A tyrosine closes the chain of the putative AP2-endonuclease from Acaryochloris phage A-HIS1, offering both an aromatic ring and a backbone able to hydrogen-bond. What does a nanobody need in order to engage it and its surroundings?

The target sequence: MNKRPVYYNENKTIAWTFTPKRRKVIVSYVDRDLIENHSISDRVRSRGSYPAFYVKSKAYDLHKAVQKRIGFEGFCDHINRDKGDCRRENLRKSDTSRNCHNQGMQRNNTSGFLGVSWNKRINKWVANIWVKTNGKSKGKHLGTFTDPVKAALAYDEAARKYHGPHSTTNESLGNY

The starting nanobody: EVQLVESGGGLVQAGGSLRLSCVASGIDLDERIAAWYRQPPGNERDWVATIGKRRTFYADSVKGRFTVSRDNAKNTLYLQMNSLEPEDTATYYCWDKNNNIWGQGTLVTVSS

Predicted starting complex, target first:
Amino acid sequence: MNKRPVYYNENKTIAWTFTPKRRKVIVSYVDRDLIENHSISDRVRSRGSYPAFYVKSKAYDLHKAVQKRIGFEGFCDHINRDKGDCRRENLRKSDTSRNCHNQGMQRNNTSGFLGVSWNKRINKWVANIWVKTNGKSKGKHLGTFTDPVKAALAYDEAARKYHGPHSTTNESLGNY
Amino acid sequence: EVQLVESGGGLVQAGGSLRLSCVASGIDLDERIAAWYRQPPGNERDWVATIGKRRTFYADSVKGRFTVSRDNAKNTLYLQMNSLEPEDTATYYCWDKNNNIWGQGTLVTVSS
């Protein structure tokens, strides 16, 4: 019913609002309509409290709505572990072989790159992207690489093609 | 004409060091993604190291022994190779992401 104010940074790269419990909720500017057009509240889940909104009594997690726009489904990692930070650069697909925790290693098992994971069976990096086709999001395999940077570059090219020129990429995140 | 030219290869004993250079002409290497690859005799080309705008990346087999760097004033990419092993014997190539071009390579032979 009553929507809380939405705020913007000077460069219009992010937007934010607050839940009734005063949690700060941040999205990338391109996703601002999700917090402009909906009342954002806290939804308690087994893994904690997440920003959410309701449409005709159905609940939607904000981070999953953003993930759907960037073309992937499944487990989601908030990179900085702040569940209120739903910027595209803070969301990534979790490795299915792990808990939803970042594990810091010199080698970095999650690669540190959006869309890039390690495949132990072939000892290569794999690039994947989610693409929405006929209303459904499906994973698209972009190739295998010995060089994780080439895998990340392949993801970035696909993201510009399938998600648009303002999409979040490893380049825009400063991962190079 | 865009060109990459590698140099600095040669014969070295195991445990030794070499510094490879890759001089670019016709392009500016500043803040670009560039890499070193190597092709051992009779094998496929294999990734060694990559330098981006702010970060460097290494294959596991060379971490701690090899260092990639760039001198923007000389438009040159370097690979410092320390603690060389016979398995490092290969022709080393540099690669530029933006133009997707390779140099002609420089041969490194590490004898035991």
């Amino acid at each position: 019913m009553n929507k809380r104010p939405v705020y913007y940074n000077e460069n219009k790269t992010i937007a934010w609002t607050f839940t009734p419990k005063r949690r700060k909720v941040i999205v990338s500017y391109v996703d601002r309509d999700l917090i402009e057009n909906h009342s954002i509240s806290d939804r308690v889940r087994s893994r904690g409290s997440y920003p959410a909104f309701y449409v005709k009594s159905k609940a939607y997690d904000l981070h999953k709505a953003v993930q759907k726009r960037i073309g992937f489904e499944g487990f989601c990692d908030h990179i900085n572990r702040d569940k209120g930070d739903c910027r595209r650069e803070n969301l990534r697909k979790s490795d299915t072989s792990r808990n939803c925790h970042n594990q810091g290693m010199q080698r970095n098992n999650t690669s540190g790159f959006l869309g890039v994971s390690w495949n132990k069976r072939i000892n290569k990096w794999v690039a994947n992207i989610w693409v929405k086709t006929n209303g459904k999001s499906k994973g698209k395999h972009l190739g295998t690489f010995t060089d994780p940077v080439k895998a990340a570059l392949a993801y970035d090219e696909a993201a510009r093609k399938y998600h648009g020129p303002h999409s979040t990429t490893n380049e825009s995140l400063g991962n190079y | 004409e865009v060109q990459l030219v590698e140099s600095g290869g040669g014969l070295v004993q195991a445990g030794g060091s070499l510094r490879l250079s890759c001089v670019a002409s016709g392009i500016d290497l500043d803040e670009r993604i560039a890499a070193w690859y190597r092709q051992p005799p009779g094998n496929e080309r294999d990734w060694v190291a990559t330098i981006g705008k702010r970060r460097t990346f290494y294959a596991d087999s060379v971490k701690g022994r090899f260092t990639v760097s760039r001198d923007n004033a000389k438009n040159t990419l370097y690979l410092q190779m320390n603690s060389l092993e016979p398995e490092d014997t290969a022709t080393y190539y540099c690669w530029d992401k933006n133009n997707n071009i390779w140099g002609q390579g420089t041969l490194v032979t590490v004898s035991s």

Every structure and outcome here is computed rather than measured, reflecting how a predictive model judges each variant's interface. Numbering runs sequentially along each chain, without an antibody scheme. Substitutions are always in the binder, and residues numbered above 112 always belong to the target.

That tyrosine, Tyr176, meets the binder's CDR1 and CDR2 loops. Nearby, binder framework residues Tyr37, Trp47 and Thr50 hydrogen-bond to the target's Asp147, while CDR3 rests against a helix bearing Val149, Lys150 and Leu153. Each variant is built on and compared with the template, meaning the best design so far.

What should we expect from Ile33→Gly/Arg55→Glu? In CDR1, Ile33 touches the target's Leu153 and Tyr176; in CDR2, Arg55 lies against Tyr176 and hydrogen-bonds to its backbone and that of Asn175. Computed binding goes down sharply. The model cannot place the binder reliably, so we can only infer that removing a hydrophobic side chain, reversing a charge, or both undermine the fit.

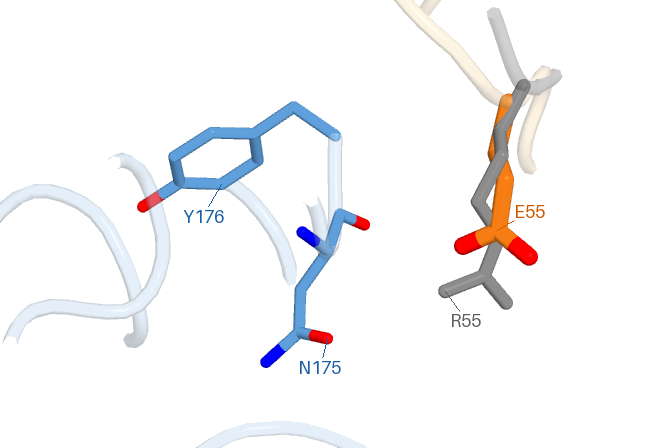
Arg55→Glu near target Asn175 and Tyr176, overlaid on the template's pose, with the old side chain gray, the new one orange and target residues blue. In every panel, a dashed line is a polar contact in that particular model; only those that persist from model to model count as bonds in the text.

How about Ile33→Met/Phe57→Lys? Alongside the same isoleucine, this changes a CDR2 ring nestled among Phe113, Val149 and Tyr176. The variant underperforms in silico, and its docking is uncertain. A charged lysine probably suits that nonpolar patch poorly, though methionine may contribute.

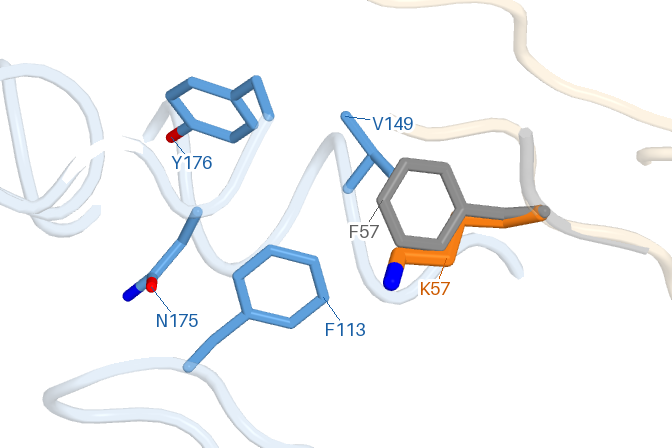
Phe57→Lys on the template's pose, with target Phe113, Val149, Asn175 and Tyr176.

What happens with Gly52→Asn/Arg54→Leu/Arg55→Lys, all in CDR2? Gly52 grazes Tyr176, both arginines pair backbone to backbone with it, and Arg55 also bonds to Asn175. This is expected to be a much weaker binder. No dependable arrangement emerges; perhaps the loop needs glycine's small size or flexibility to present its backbone.

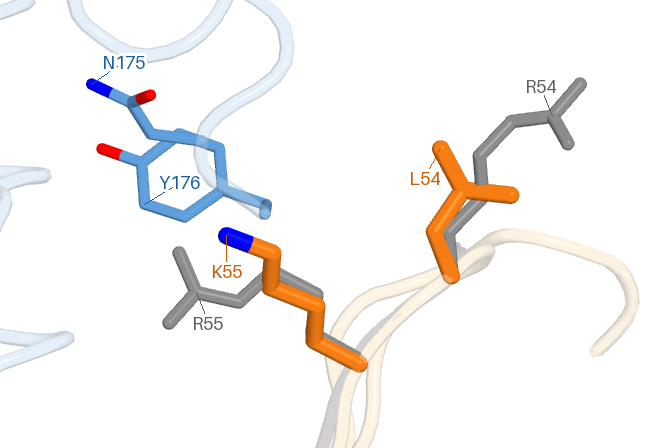
Arg54→Leu/Arg55→Lys on the template's pose, beside target Asn175 and Tyr176.

Where does Lys53→Arg/Arg54→His/Lys97→Tyr take us? Lys53 only brushes Tyr176, Arg54 pairs with its backbone, and Lys97 in CDR3 leans on Leu153. Computed binding goes up, and this becomes the template. Arg53 forms a salt bridge with Glu171, and His54 keeps the backbone bond while contacting Gly174 and Tyr176. Tyr97 spreads across Val149, Lys150 and Leu153 and hydrogen-bonds to Asp147, although binder Trp47 loses its own bond there. A hydroxyl-tipped ring seems well matched to a helix face ending in an acid, but any of the three substitutions could supply the gain.

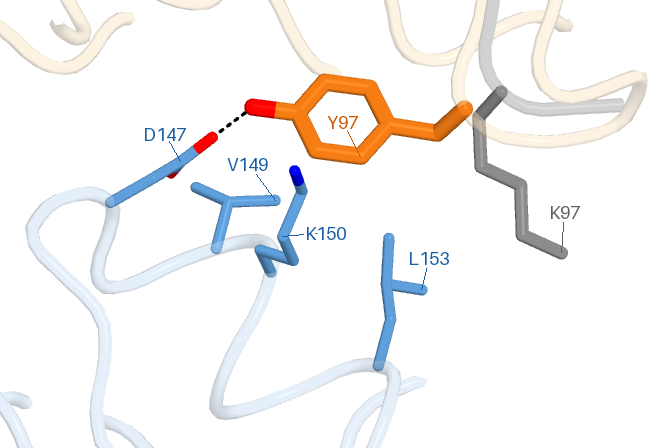
Lys97→Tyr with target Asp147, Val149, Lys150 and Leu153.

What if His54→Leu/Tyr97→Trp replaces the ring beside Gly174 and Tyr176 and the one spanning Asp147 and the helix? The pair is predicted to be damaging. Leu54 retains the backbone bond but no longer nestles against Tyr176, and Trp97 reaches only Lys150 and Leu153. Binder Trp47 and Thr50 regain bonds to Asp147, apparently without making up for the lost coverage and hydroxyl.

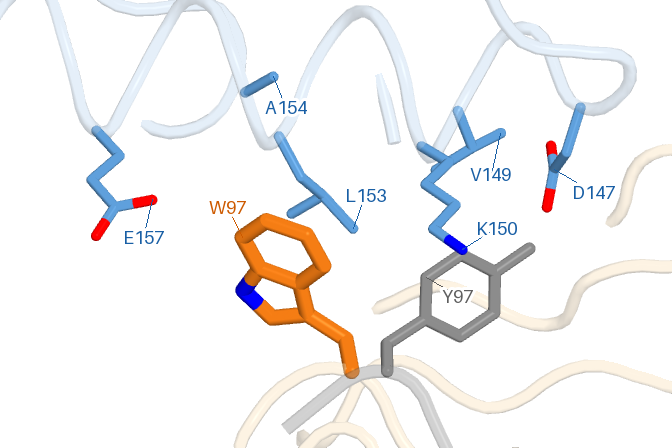
Tyr97→Trp with target Asp147, Val149, Lys150 and Leu153.

How would you rate Ile33→Leu/Thr56→Leu? In this template Ile33 touches only Tyr176, and Thr56 in CDR2 has no lasting target contact. The variant outperforms the template in silico, and both substitutions carry forward. Leu33 spans Leu153 and Tyr176, while Leu56 remains off the interface. Branching farther from the backbone may help position 33 fill the gap, though its effect is not isolated.

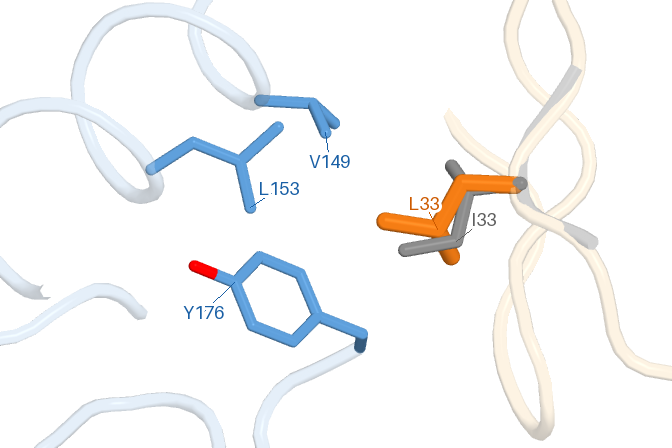
Ile33→Leu with target Val149, Leu153 and Tyr176, the earlier binder overlaid on the new pose.

What follows from Leu33→Val/Phe57→Met/Trp95→Ala? Leu33 bridges Leu153 and Tyr176, Phe57 occupies the nonpolar patch, and Trp95 in CDR3 lies against Lys150. The combination is expected to reduce affinity greatly. The binder shifts, with Val33 losing Leu153, Met57 losing Tyr176 and Ala95 making no sustained contact. The smaller side chains probably leave too much surface uncovered.

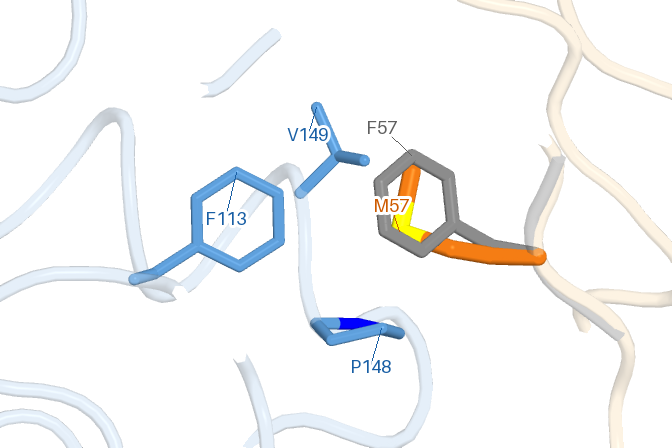
Phe57→Met with target Phe113, Pro148 and Val149, the earlier binder overlaid on the new pose.

And Leu33→Tyr/Thr50→Val, which changes that bridging leucine and a CDR2 threonine resting on Val149? Computed binding goes down steeply. Val50 still meets Val149, but Tyr33 leaves Tyr176 for the helix and hydrogen-bonds to Asp147. Binder Tyr97 loses its bond to that acid, and Phe57 loses Tyr176. The new tyrosine seems to compete with established contacts, which a new salt bridge from binder Arg32 to Glu171 does not offset, perhaps because Arg32 also approaches the like-charged Arg160.

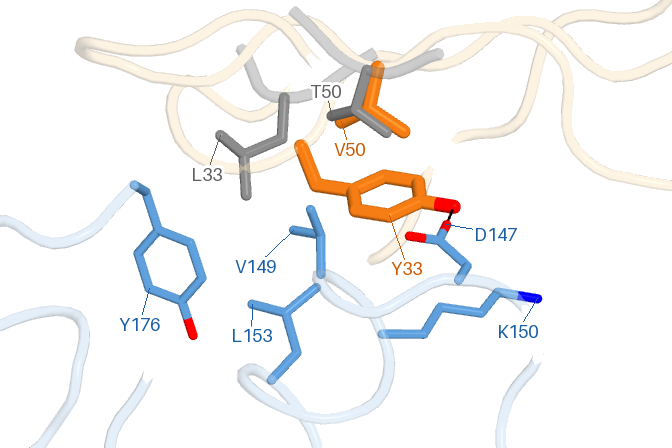
Leu33→Tyr/Thr50→Val with target Asp147, Val149, Lys150, Leu153 and Tyr176.

What does His54→Lys/Arg55→Lys/Asn99→Tyr do? His54 pairs with Tyr176's backbone, Arg55 bonds to Asn175 and touches Tyr176, and Asn99 in CDR3 has no regular partner. It is predicted to be tolerated, with little change, so the template stays. Both lysines make backbone bonds to Tyr176, Lys55 lies along Asn175 and Tyr176, and Tyr99 remains unengaged. Backbone pairing can plausibly survive such side-chain exchanges.

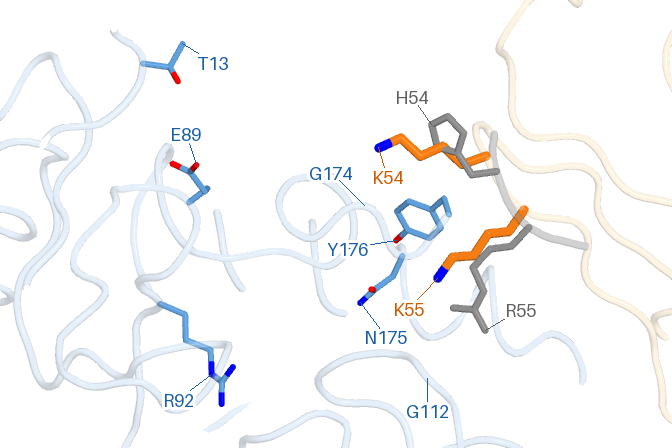
His54→Lys/Arg55→Lys with target residues including Gly174, Asn175 and Tyr176.

What about Arg55→Lys/Asn100→Lys? Arg55 again starts against Asn175 and Tyr176, while Asn100 in CDR3 makes no persistent contact. This pair is predicted to be advantageous and gives us a new template. Lys55 trades the bond to Asn175 for backbone pairing with Tyr176 and rests against both; Lys100 finds no stable partner. Since Lys55 does the same in the preceding variant without a net gain, contacts alone do not explain the difference.

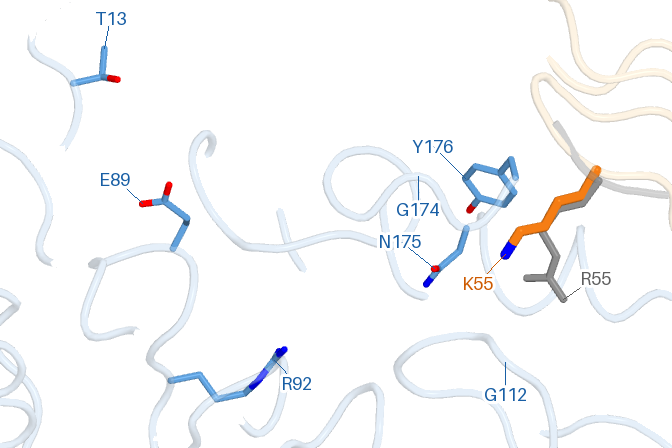
Arg55→Lys with target residues including Gly174, Asn175 and Tyr176.

How does the site respond to Arg53→Val/Phe57→Glu/Trp95→Asp? The outgoing residues hold Glu171, the nonpolar patch and Lys150, respectively. The variant underperforms badly in silico. Val53 gains a backbone bond to Tyr176 but gives up the salt bridge, Glu57 keeps only Phe113, and Asp95 makes no lasting pair with Lys150 despite its opposite charge. Acids seem poor replacements for these broad rings.

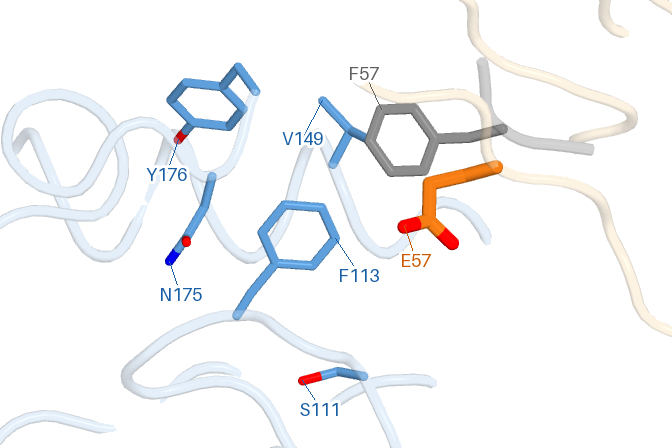
Phe57→Glu with target Ser111, Phe113, Val149, Asn175 and Tyr176.

What is your guess for Leu33→Ile/Thr50→Leu/Lys55→Met? Leu33 touches Leu153 and Tyr176, Thr50 touches Val149, and Lys55 holds Asn175 and Tyr176. A far weaker binder is expected. Leu50 extends to Leu153 and Tyr176, Ile33 trades Leu153 for Glu171, and Met55 scarcely reaches the target's tail. The binder moves, and its Tyr37 loses Asp147. Extra bulk at position 50 may push the interface out of register.

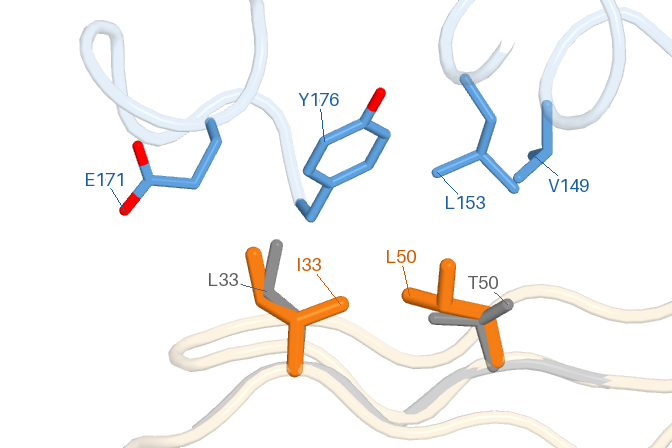
Leu33→Ile/Thr50→Leu with target Val149, Leu153, Glu171 and Tyr176, the earlier binder overlaid on the new pose.

How does Leu33→Ile/His54→Arg/Asn99→Arg compare? Leu33 spans Leu153 and Tyr176, His54 contacts Gly174 and Tyr176, and Asn99 is unengaged. Computed binding holds about level, and the template is retained. Ile33 keeps only Tyr176, Arg54 keeps only the backbone bond, and Arg99 adds no regular contact. The lost packing may be minor, or offset in ways the contacts do not reveal.

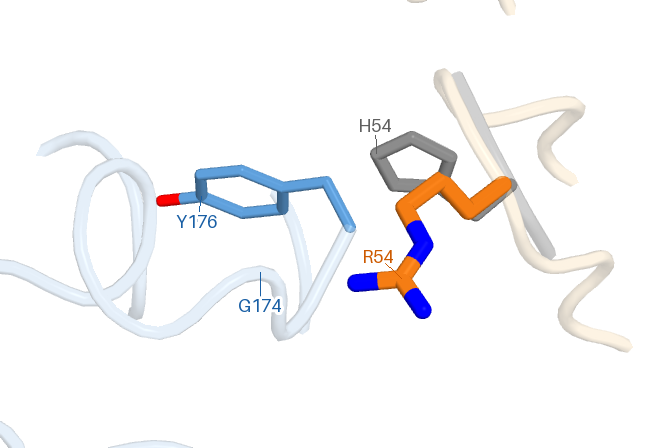
His54→Arg with target Gly174 and Tyr176.

What comes of His54→Gly/Lys55→Thr, at two positions that line the target's tail and pair with Tyr176's backbone? These substitutions are expected to reduce affinity. Both new residues merely skim Tyr176, and their backbone bonds disappear. Side chains may therefore matter even to backbone pairing: flexible glycine and branched threonine could alter the loop's shape.

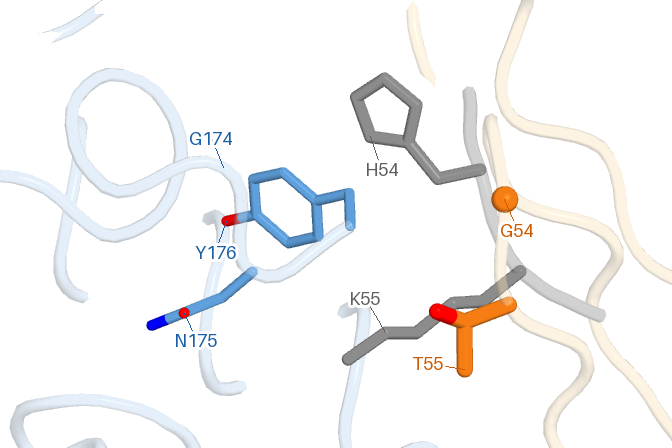
His54→Gly/Lys55→Thr with target Gly174, Asn175 and Tyr176.

Where would you place Thr50→Asp/His54→Tyr/Trp95→Lys? Thr50 rests on Val149, His54 on Gly174 and Tyr176, and Trp95 on Lys150. The set is predicted to be severely damaging. Tyr54 preserves histidine's contacts, but Asp50 sits near Asp147 and Lys95 near Lys150, making like-charge repulsion a likely cause. Binder Arg53 also loses its salt bridge, and Lys55 its backbone bond.

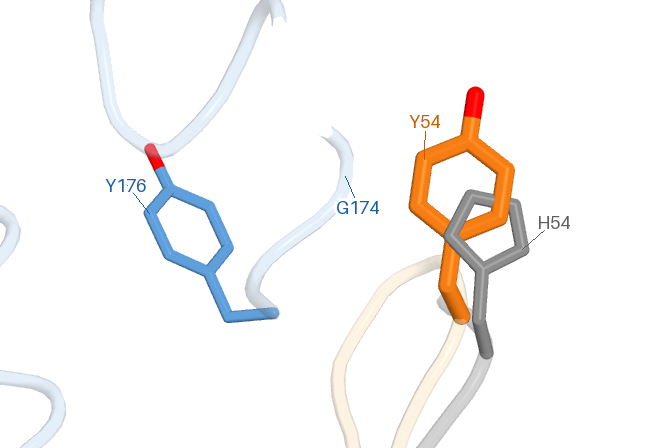
His54→Tyr with target Gly174 and Tyr176.

What should Gly52→Trp/Arg53→Lys/His54→Leu bring? Gly52 grazes Tyr176, Arg53 pairs with Glu171, and His54 lines the tail. Computed binding goes far down, and the model settles on no trustworthy placement. Lys53 and Leu54 each appear in other designs that do dock, so suspicion falls on the bulky tryptophan, although it is never tested alone.

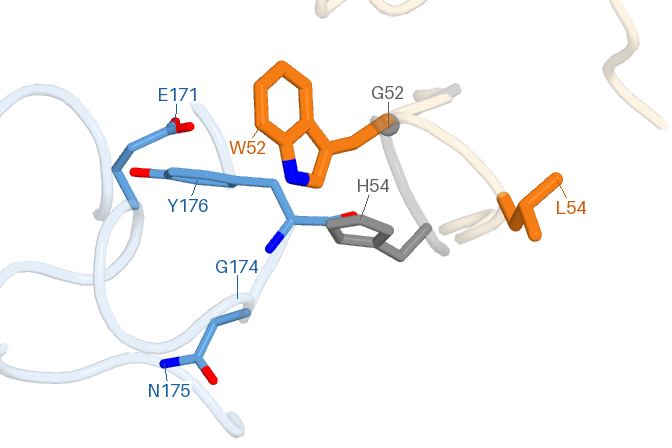
Gly52→Trp/His54→Leu on the template's pose, with target Glu171, Gly174, Asn175 and Tyr176.

Which design, then, comes out best? It is the template established by Arg55→Lys/Asn100→Lys, which is expected to be a much stronger binder than the starting nanobody. Altogether it carries Ile33→Leu/Lys53→Arg/Arg54→His/Arg55→Lys/Thr56→Leu/Lys97→Tyr/Asn100→Lys.

Its sequence: EVQLVESGGGLVQAGGSLRLSCVASGIDLDERLAAWYRQPPGNERDWVATIGRHKLFYADSVKGRFTVSRDNAKNTLYLQMNSLEPEDTATYYCWDYNNKIWGQGTLVTVSS

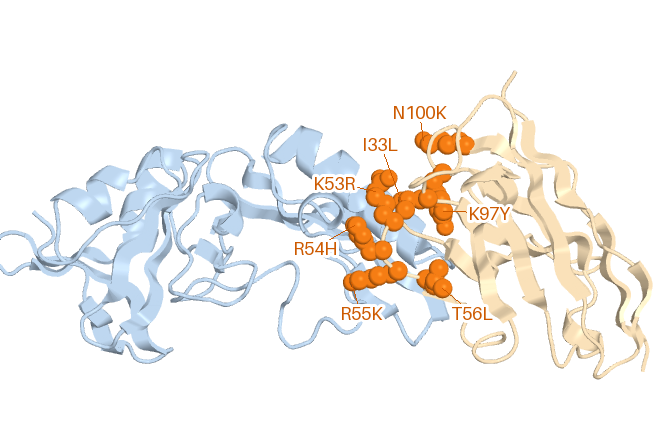
The whole final complex, with the target pale blue, the binder pale orange and side chains that differ from the start as orange spheres.

So what does this target want? Because substitutions come in groups, the lessons for single positions are inferences. The predictions favor surrounding Tyr176, with binder Leu33 linking it to Leu153, Phe57 linking it to Phe113 and Val149, and positions 54 and 55 pairing with its backbone. Histidine, arginine or lysine suits 54, lysine or arginine suits 55, and isoleucine can serve at 33. Arg53 adds a salt bridge to Glu171. Around the helix, they favor aromatic side chains: binder Trp95 against Lys150, Trp47 over Thr146 to Pro148, and Tyr37 and Tyr97 hydrogen-bonding to Asp147.

The predictions also favor keeping glycine at 52 and a small, neutral threonine at 50. They argue against a tiny or aromatic residue at 33, leucine or glycine at 54, tryptophan at 97, giving up the rings at 57 and 95, and placing like charges beside the target's Asp147 or Lys150.